# Side-chain substitutions in a minibinder for a bacterial hydrogenase maturation protease

The starting design is a helical minibinder of 63 residues with a long arginine tail. Modeling finds no reliable way to seat it on its target, a bacterial hydrogenase maturation protease.

Target sequence: MTLVLGIGNRFRRDDGVGPAVADRLAALGIPAQEHSGEGAGLIEAWRGRIRVIVVDATQSGAEAGTVVRLDAVGAAPPRGLFRYSSHLFGLAEAVETARALGHLPGSLVIWGIEGADFGFGDALTPAVAEAADAVAQSIAAEITAPPS

Starting binder: SIEREVAELLKKGFNRVQAYSILIAAAAYKGDKKRVRILAYYLMKEMRRRRRRRRRRRRRRRR

In silico complex, binder last:
Amino acid sequence: MTLVLGIGNRFRRDDGVGPAVADRLAALGIPAQEHSGEGAGLIEAWRGRIRVIVVDATQSGAEAGTVVRLDAVGAAPPRGLFRYSSHLFGLAEAVETARALGHLPGSLVIWGIEGADFGFGDALTPAVAEAADAVAQSIAAEITAPPS
Amino acid sequence: SIEREVAELLKKGFNRVQAYSILIAAAAYKGDKKRVRILAYYLMKEMRRRRRRRRRRRRRRRR
Repeated sequence: MTLVLGIGNRFRRDDGVGPAVADRLAALGIPAQEHSGEGAGLIEAWRGRIRVIVVDATQSGAEAGTVVRLDAVGAAPPRGLFRYSSHLFGLAEAVETARALGHLPGSLVIWGIEGADFGFGDALTPAVAEAADAVAQSIAAEITAPPS
Repeated sequence: SIEREVAELLKKGFNRVQAYSILIAAAAYKGDKKRVRILAYYLMKEMRRRRRRRRRRRRRRRR
């Protein structure tokens, strides 16, 4: 079973993109969970899982809505790519900590979506909303694709 | 010197789990695999200690 985690805060505009992707996947019949992005909780959520997909906002200076797909088991995610949130121990730290403990899932893929606006509010900016649609479709295709 | 780095992070308000995890990430990005293993050992011990305390508190509440 694939665990899908949408990381973010729905009340902070584009920081809600992870939860927004999770909502889109649920509408397609694919279970997905929203998550705050707190590092210890992430490790507990993915420990022992065969396949995990995570969606999170990035804040790298790229054009809004830019999408990146990372194989986090194969390589450390770029430090500083993911939104620096109120969490002192976040996604990148959780991945490297889980790697060190032997607690990474069998597969861990991170989808990053570049945000433009992180102010108070529940609406995504247009470019980020469009990217959320595209990422949800890509995840759905990956989850439902036949093995080998 | 790990002890000193952890103490500095504790002074900044991080708990021990956070401190070890921050140092693990820094060591991993530098390719220092030995340091990662040492820090992971300490982190595992701290996580086990915290889990035991949480279970004790839950048993007390169920009475």

All structures here are computed, and every verdict on binding is a prediction drawn from a modeled interface, not a measurement. Each mutant is made from and compared with the incumbent, the best design up to that point.

## Isoleucine 24 to valine

The binder's Ile24 lies in helix 2 and, with the pose uncertain, has no assignable partner. The mutant scores about level with the incumbent and is set aside. Removing one carbon leaves the placement as uncertain as before.

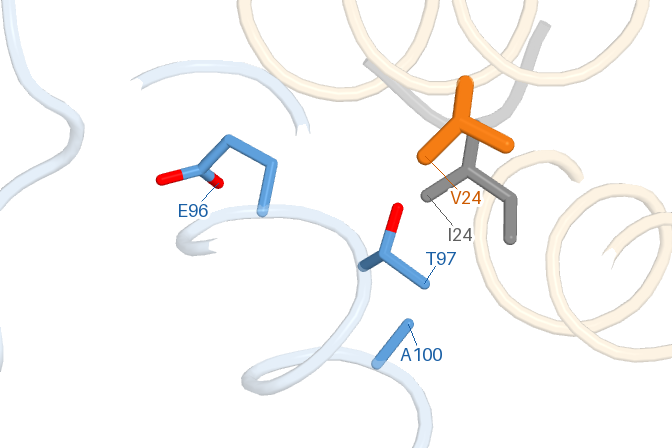
Isoleucine 24 to valine near target Glu96, Thr97 and Ala100, with the old side chain gray, the new one orange and target residues blue. Here and below, any dashes link polar atoms that lie close in one sampled model; the text follows the consensus of the predictions, so the two can differ.

## Leucine 43 to isoleucine

Leu43, in binder helix 3, also has no established contact. Predicted binding is essentially unchanged, so leucine stays. The substitution moves a branch point while preserving size and hydrophobicity, and no dependable pose emerges.

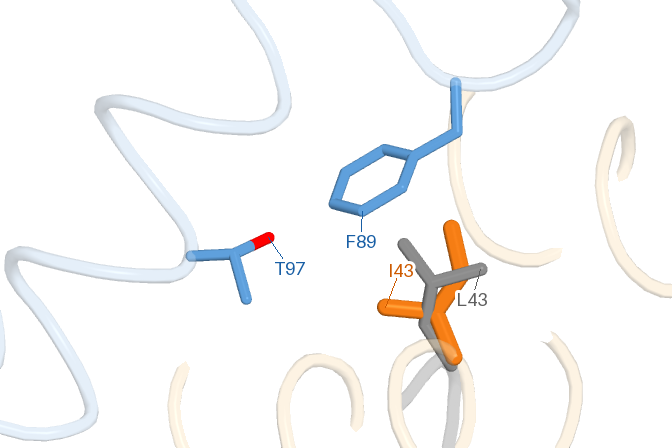
Leucine 43 to isoleucine near target Phe89 and Thr97, with the old binder laid onto the new pose.

## Valine 17 to isoleucine

This substitution adds a carbon to the binder's Val17, a helix 2 residue without a known partner. It makes no appreciable difference to the score and is dropped. The binder still lacks a settled position.

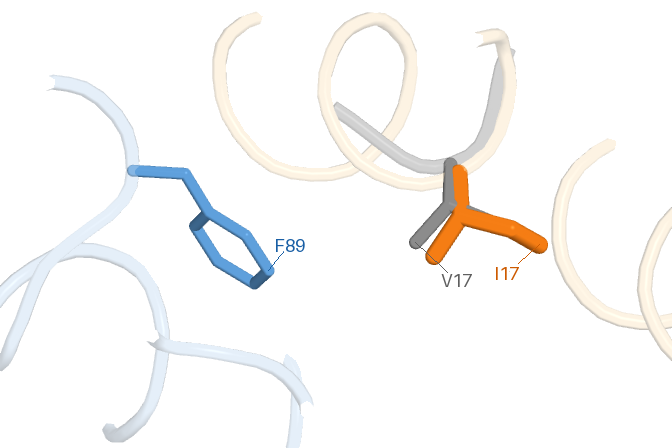
Valine 17 to isoleucine beside target Phe89.

## Tyrosine 29 to phenylalanine

Tyr29 sits farther along binder helix 2, its contacts undefined. Phenylalanine is predicted to impair binding, and tyrosine is retained. The ring survives but the hydroxyl is gone, so a hydrogen-bonding group may matter here, although neither design is placed well enough to show a partner.

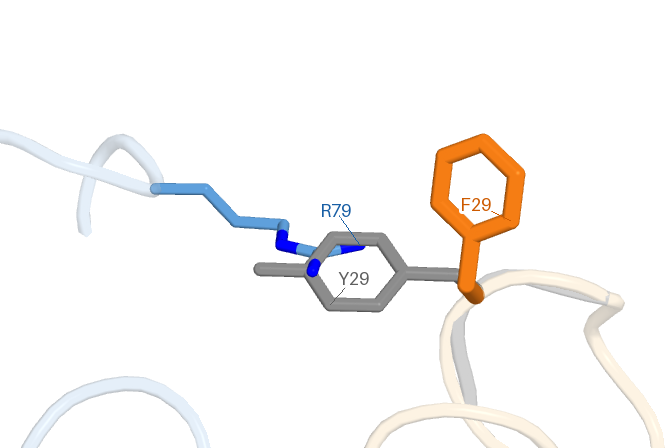
Tyrosine 29 to phenylalanine near target Arg79, with the old binder laid onto the new pose.

## Valine 36 to threonine

The binder's Val36, in helix 3, has no defined target contact either. The mutant scores below the incumbent and is discarded. Threonine has nearly the shape of valine with a hydroxyl in place of a methyl, which suggests a preference for nonpolar character. The pose remains unresolved.

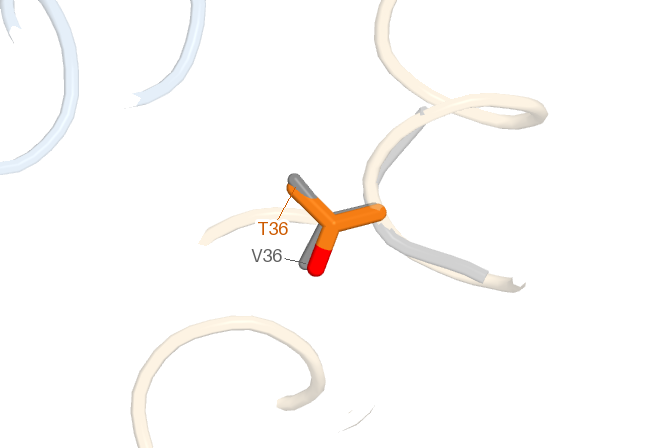
Valine 36 to threonine, with the old binder laid onto the new pose and no target residue close enough to draw.

## Valine 6 to phenylalanine

Val6 belongs to binder helix 1 and has no identifiable partner. Phenylalanine is predicted to improve binding, and this mutant becomes the incumbent. The binder now takes a defined pose, yet Phe6 makes no consistent contact with the target. The ring may help the binder's own helices pack, but the contacts do not explain the gain.

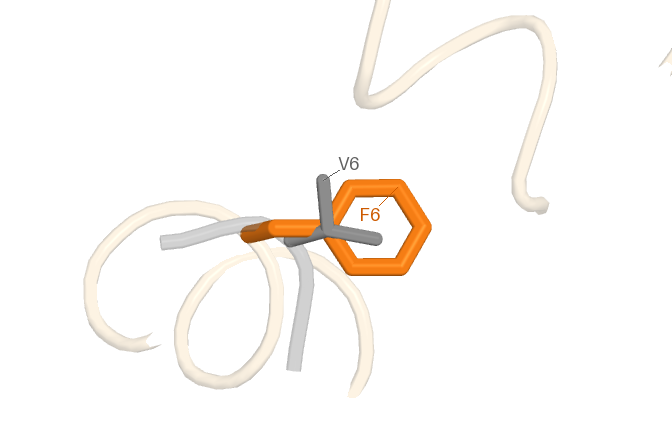
Valine 6 to phenylalanine, with no target residue close enough to draw.

## Alanine 26 to aspartate

In the Phe6 incumbent, Ala26 of helix 2 has no lasting contact with the target. The mutant scores far above the incumbent and replaces it.

Asp26 forms a salt bridge with Arg79 in a target loop. Meanwhile, binder Gln18 stops packing against target Phe89, and binder Ser21 against target Thr97. The charge pair probably outweighs those losses, since a short acidic side chain can anchor the helix to an arginine that alanine cannot engage.

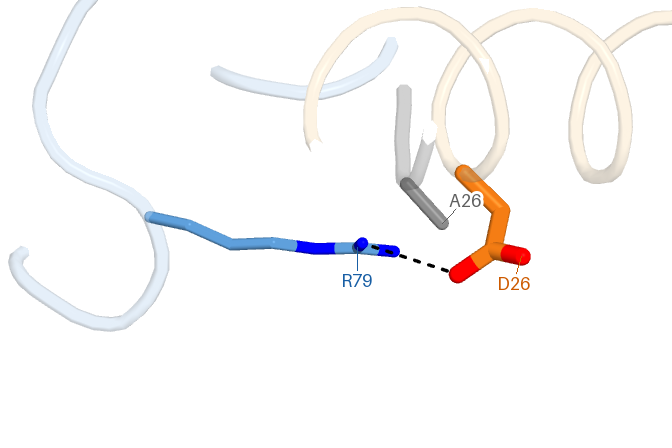
Alanine 26 to aspartate beside target Arg79.

## Leucine 43 to asparagine

The binder's Leu43 now rests against Leu101 on a target helix. With asparagine, the score falls far below the incumbent's, and leucine is kept. The mutant has no reliable pose. A polar amide is a poor partner for leucine, so the likely cause is lost hydrophobic packing, a property the earlier isoleucine substitution preserved.

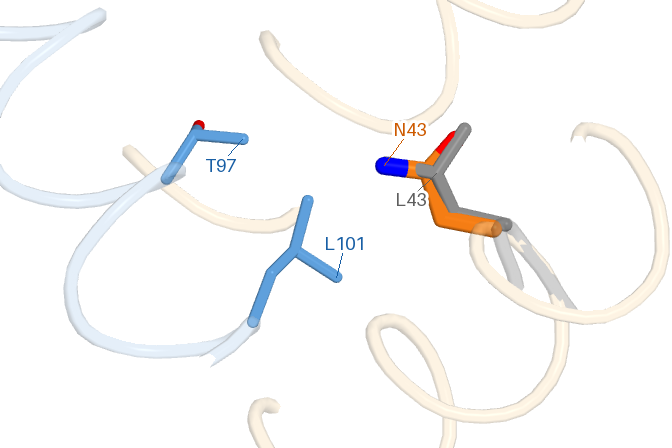
Leucine 43 to asparagine near target Thr97 and Leu101, with the mutant laid onto the earlier design's pose.

## Isoleucine 24 to valine, with Phe6 and Asp26

In this background, binder Ile24 packs against target Thr97. Valine scores above the incumbent and is carried forward.

Val24 keeps that packing, and neighboring Ala25 gains a backbone hydrogen bond to Thr97. The smaller side chain may let helix 2 settle closer. The same substitution was neutral in the starting design, perhaps because fine adjustments pay off only once there is a pose to refine.

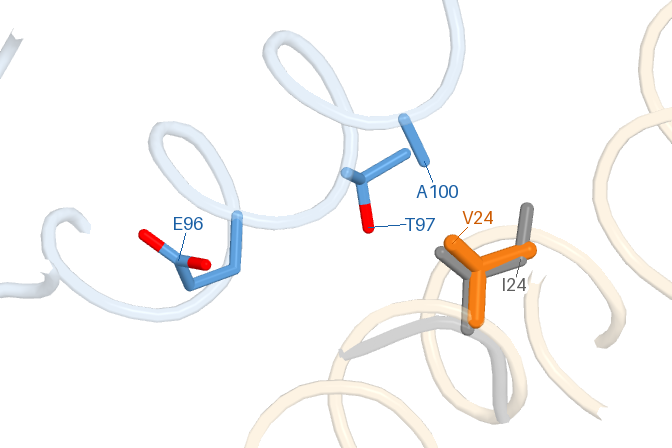
Isoleucine 24 to valine beside target Glu96, Thr97 and Ala100.

## Methionine 47 to arginine

Met47, in binder helix 3, only grazes target Leu101 and His103. Arginine is predicted to impair binding severely and is not adopted.

Arg47 packs against target Glu38 and Ala40 and forms a salt bridge with Glu38, but the whole pose shifts. Binder Gln18, Val24 and Ala28 pick up target Leu88, Phe89 and Glu96, respectively. Lost are Ser21's backbone hydrogen bond to Thr97, Ile22's packing on Phe89 and Val24's on Thr97. The new charge pair apparently cannot make up for unseating helix 2.

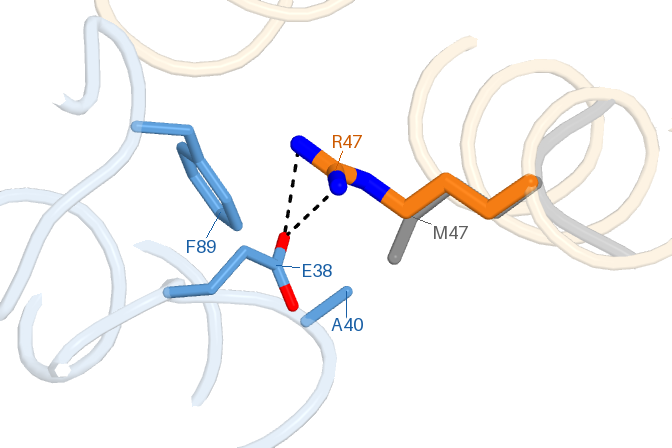
Methionine 47 to arginine near target Glu38, Ala40 and Phe89, with the old binder laid onto the new pose.

## Methionine 44 to arginine

One turn earlier in that helix, Met44 lies against target Leu101. The mutant roughly ties with the incumbent, which stays in place. Arg44 preserves the packing, presumably through its aliphatic stem, and adds a hydrogen bond to the backbone of target Ala100. A close approach between like charges, binder Arg51 and target Arg47, also disappears. These seemingly helpful changes bring no clear predicted benefit.

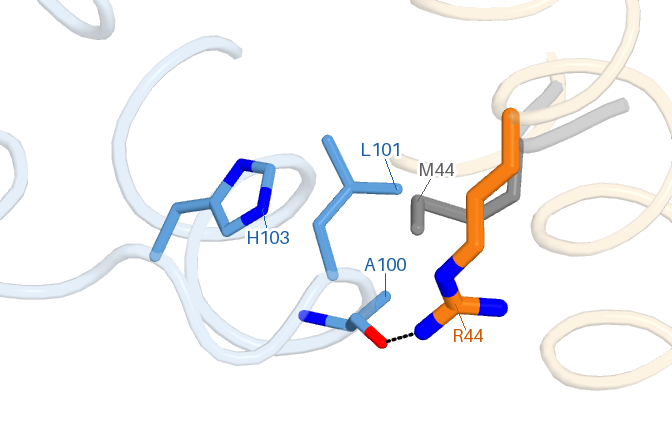
Methionine 44 to arginine beside target Ala100, Leu101 and His103.

## Alanine 7 to arginine

Ala7, in binder helix 1, has no regular target partner. The substitution leaves predicted binding about where it was and is not kept. Arg7 finds no partner either, consistent with a position away from the interface.

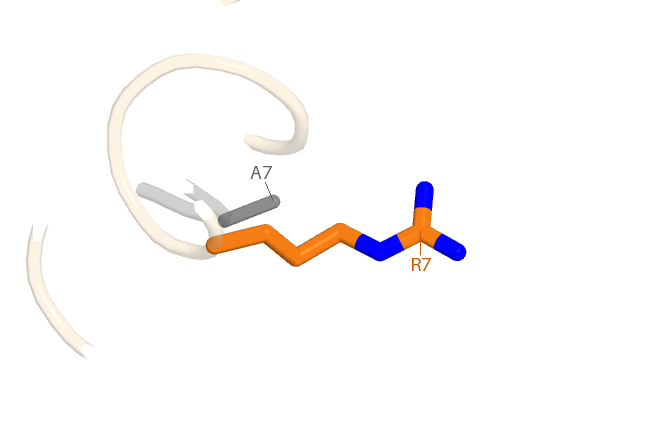
Alanine 7 to arginine, with no target residue close enough to draw.

## Methionine 47 to tyrosine

Here an aromatic ring replaces binder Met47, with its light touch on target Leu101 and His103. The mutant scores far below the incumbent, so methionine remains.

Tyr47 packs against target Ala40, Gly41 and Glu44, and again the pose moves. Binder Gln18 meets Leu88, while Val24 and Ala25 meet Phe89. The same helix 2 contacts are lost as with arginine. Since a charged and an aromatic residue behave alike, the problem may be that larger, more polar side chains here draw the binder toward the patch around target Ala40.

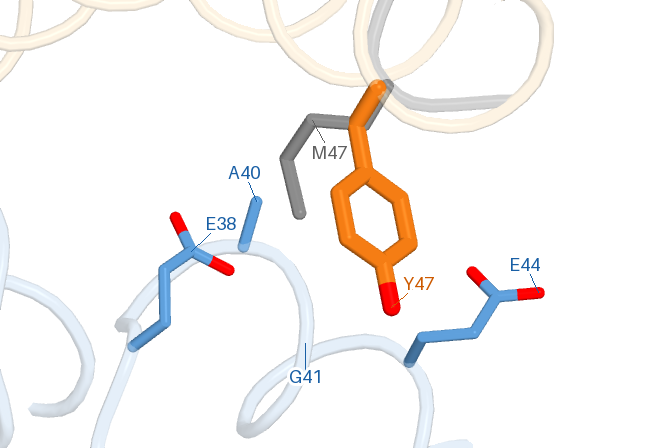
Methionine 47 to tyrosine near target Glu38, Ala40, Gly41 and Glu44, with the old binder laid onto the new pose.

## Isoleucine 22 to alanine

Ile22, on binder helix 2, nestles against the target's loop residues Leu88 and Phe89. A large drop in predicted binding follows the substitution, and isoleucine is retained. Ala22 no longer holds contact with the target, and Ala25 loses its backbone hydrogen bond to Thr97. A methyl group seems too short to reach this hydrophobic loop, and losing that support may loosen the next turn of the helix.

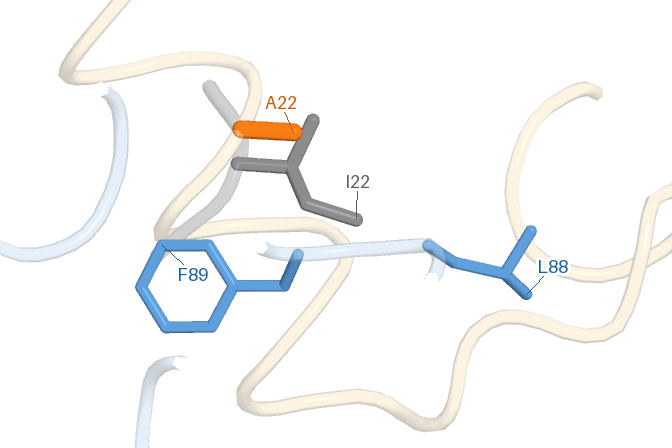
Isoleucine 22 to alanine beside target Leu88 and Phe89.

## Valine 36 to asparagine

In the incumbent, binder Val36 just brushes target Ala100. Asparagine is predicted to impair binding greatly and is rejected. The pose becomes uncertain, a big effect for so faint a contact. Together with the threonine result, this suggests that position 36 needs a nonpolar side chain, possibly to support the binder's own fold.

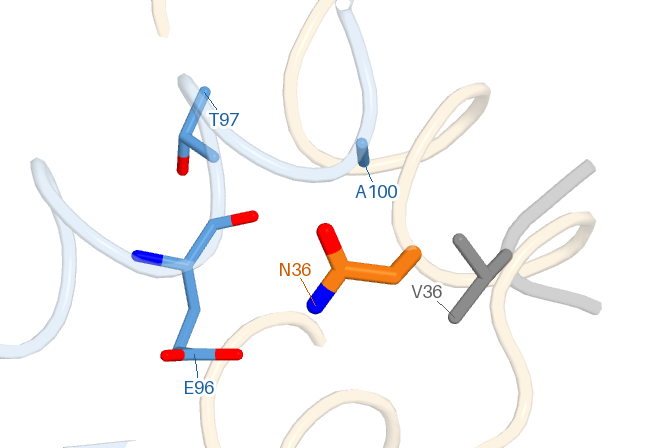
Valine 36 to asparagine near target Glu96, Thr97 and Ala100.

## Leucine 9 to methionine, alanine 25 to phenylalanine and alanine 28 to aspartate

Binder Leu9, in helix 1, makes marginal contact with target Leu88. In helix 2, Ala25 packs against target Glu93 and hydrogen-bonds through its backbone to Thr97, while Ala28 skims Glu96. The combined mutant scores far below the incumbent, and none of these substitutions is kept.

No dependable pose remains. Phe25 may be too bulky for the close approach to the target helix, and Asp28 may repel Glu96. Neither these nor Met9 is tested alone, so the cause cannot be assigned.

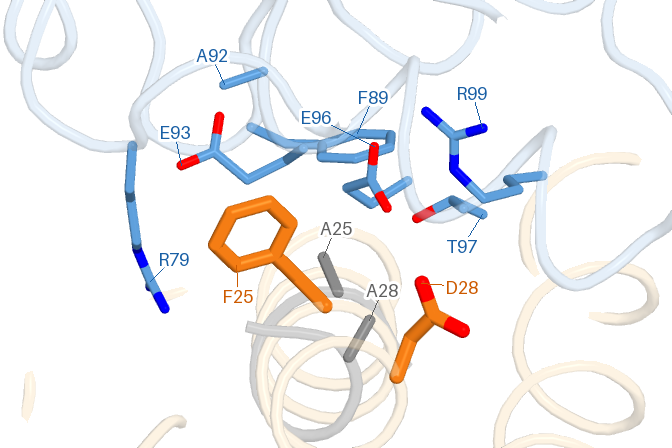
Alanine 25 to phenylalanine and alanine 28 to aspartate among target Arg79, Phe89, Ala92, Glu93, Glu96, Thr97 and Arg99.

## Glutamine 18 to methionine, methionine 44 to arginine and lysine 45 to isoleucine

Binder Gln18 in helix 2 and Lys45 in helix 3 have no persistent target contacts, whereas Met44 packs against target Leu101. Together the substitutions are predicted to improve binding, and the mutant becomes the incumbent.

Met18 packs against target Phe89, a natural match of flexible nonpolar chain and aromatic ring. Arg44 again touches Leu101 and hydrogen-bonds to the Ala100 backbone, while Ile45 stays off the target. Arg44 alone was neutral, which makes Met18 a plausible contributor, but Ile45 or the combination could also be responsible.

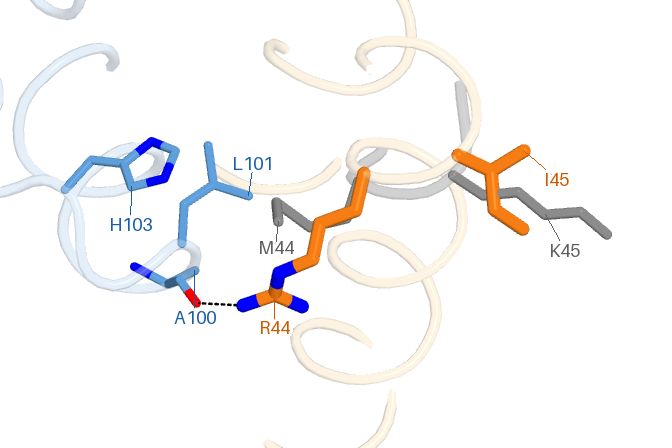
Methionine 44 to arginine and lysine 45 to isoleucine near target Ala100, Leu101 and His103.

## The resulting design

This last mutant is the best overall. It carries Phe6, Met18, Val24, Asp26, Arg44 and Ile45, scores far above the starting design and has a confidently predicted interface.

Final binder: SIEREFAELLKKGFNRVMAYSILVADAAYKGDKKRVRILAYYLRIEMRRRRRRRRRRRRRRRR

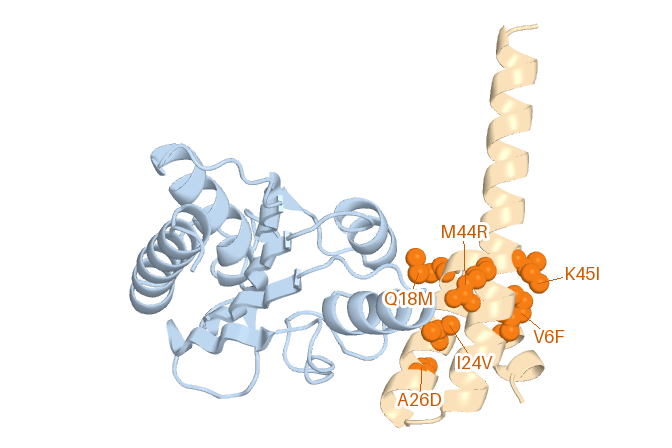
The final complex, with the target pale blue, the binder pale orange and side chains that differ from the start as orange spheres.

## What this target wants from a binder

The predictions favor a binder whose helix 2 spans the target's Leu88–Phe89 loop and the helix that follows. That loop suits hydrophobic side chains with enough reach: binder Phe14 covers Leu88, while Met18 and Ile22 meet Phe89 alongside Ser21. Against the target helix, small residues appear best. Val24 packs on Thr97, Ala25 packs on Glu93, and Ser21 and Ala25 both make backbone hydrogen bonds to Thr97.

Nearby, the models favor an acidic residue at binder position 26, paired with target Arg79, and a tyrosine at 29. Tyr29 packs against target Ala76, Arg79, Ala92 and Glu96 and hydrogen-bonds to the backbones of Pro77 and Ala92, which may explain the earlier preference over phenylalanine.

Binder helix 3 covers target Leu101 with Leu43, Arg44 and Met47, and its Arg50 forms a salt bridge with target Glu44. The predictions favor nonpolar residues at 43 and 47, while 44 accepts methionine or arginine. Away from the main contacts, Phe6 and Val36 are worth keeping.

The predictions argue against polar residues at binder positions 36 and 43, alanine at 22, and arginine or tyrosine at 47, whose new contacts come with a displaced helix 2. Bulk at 25 and negative charge at 28 are also suspect, though tested only in combination.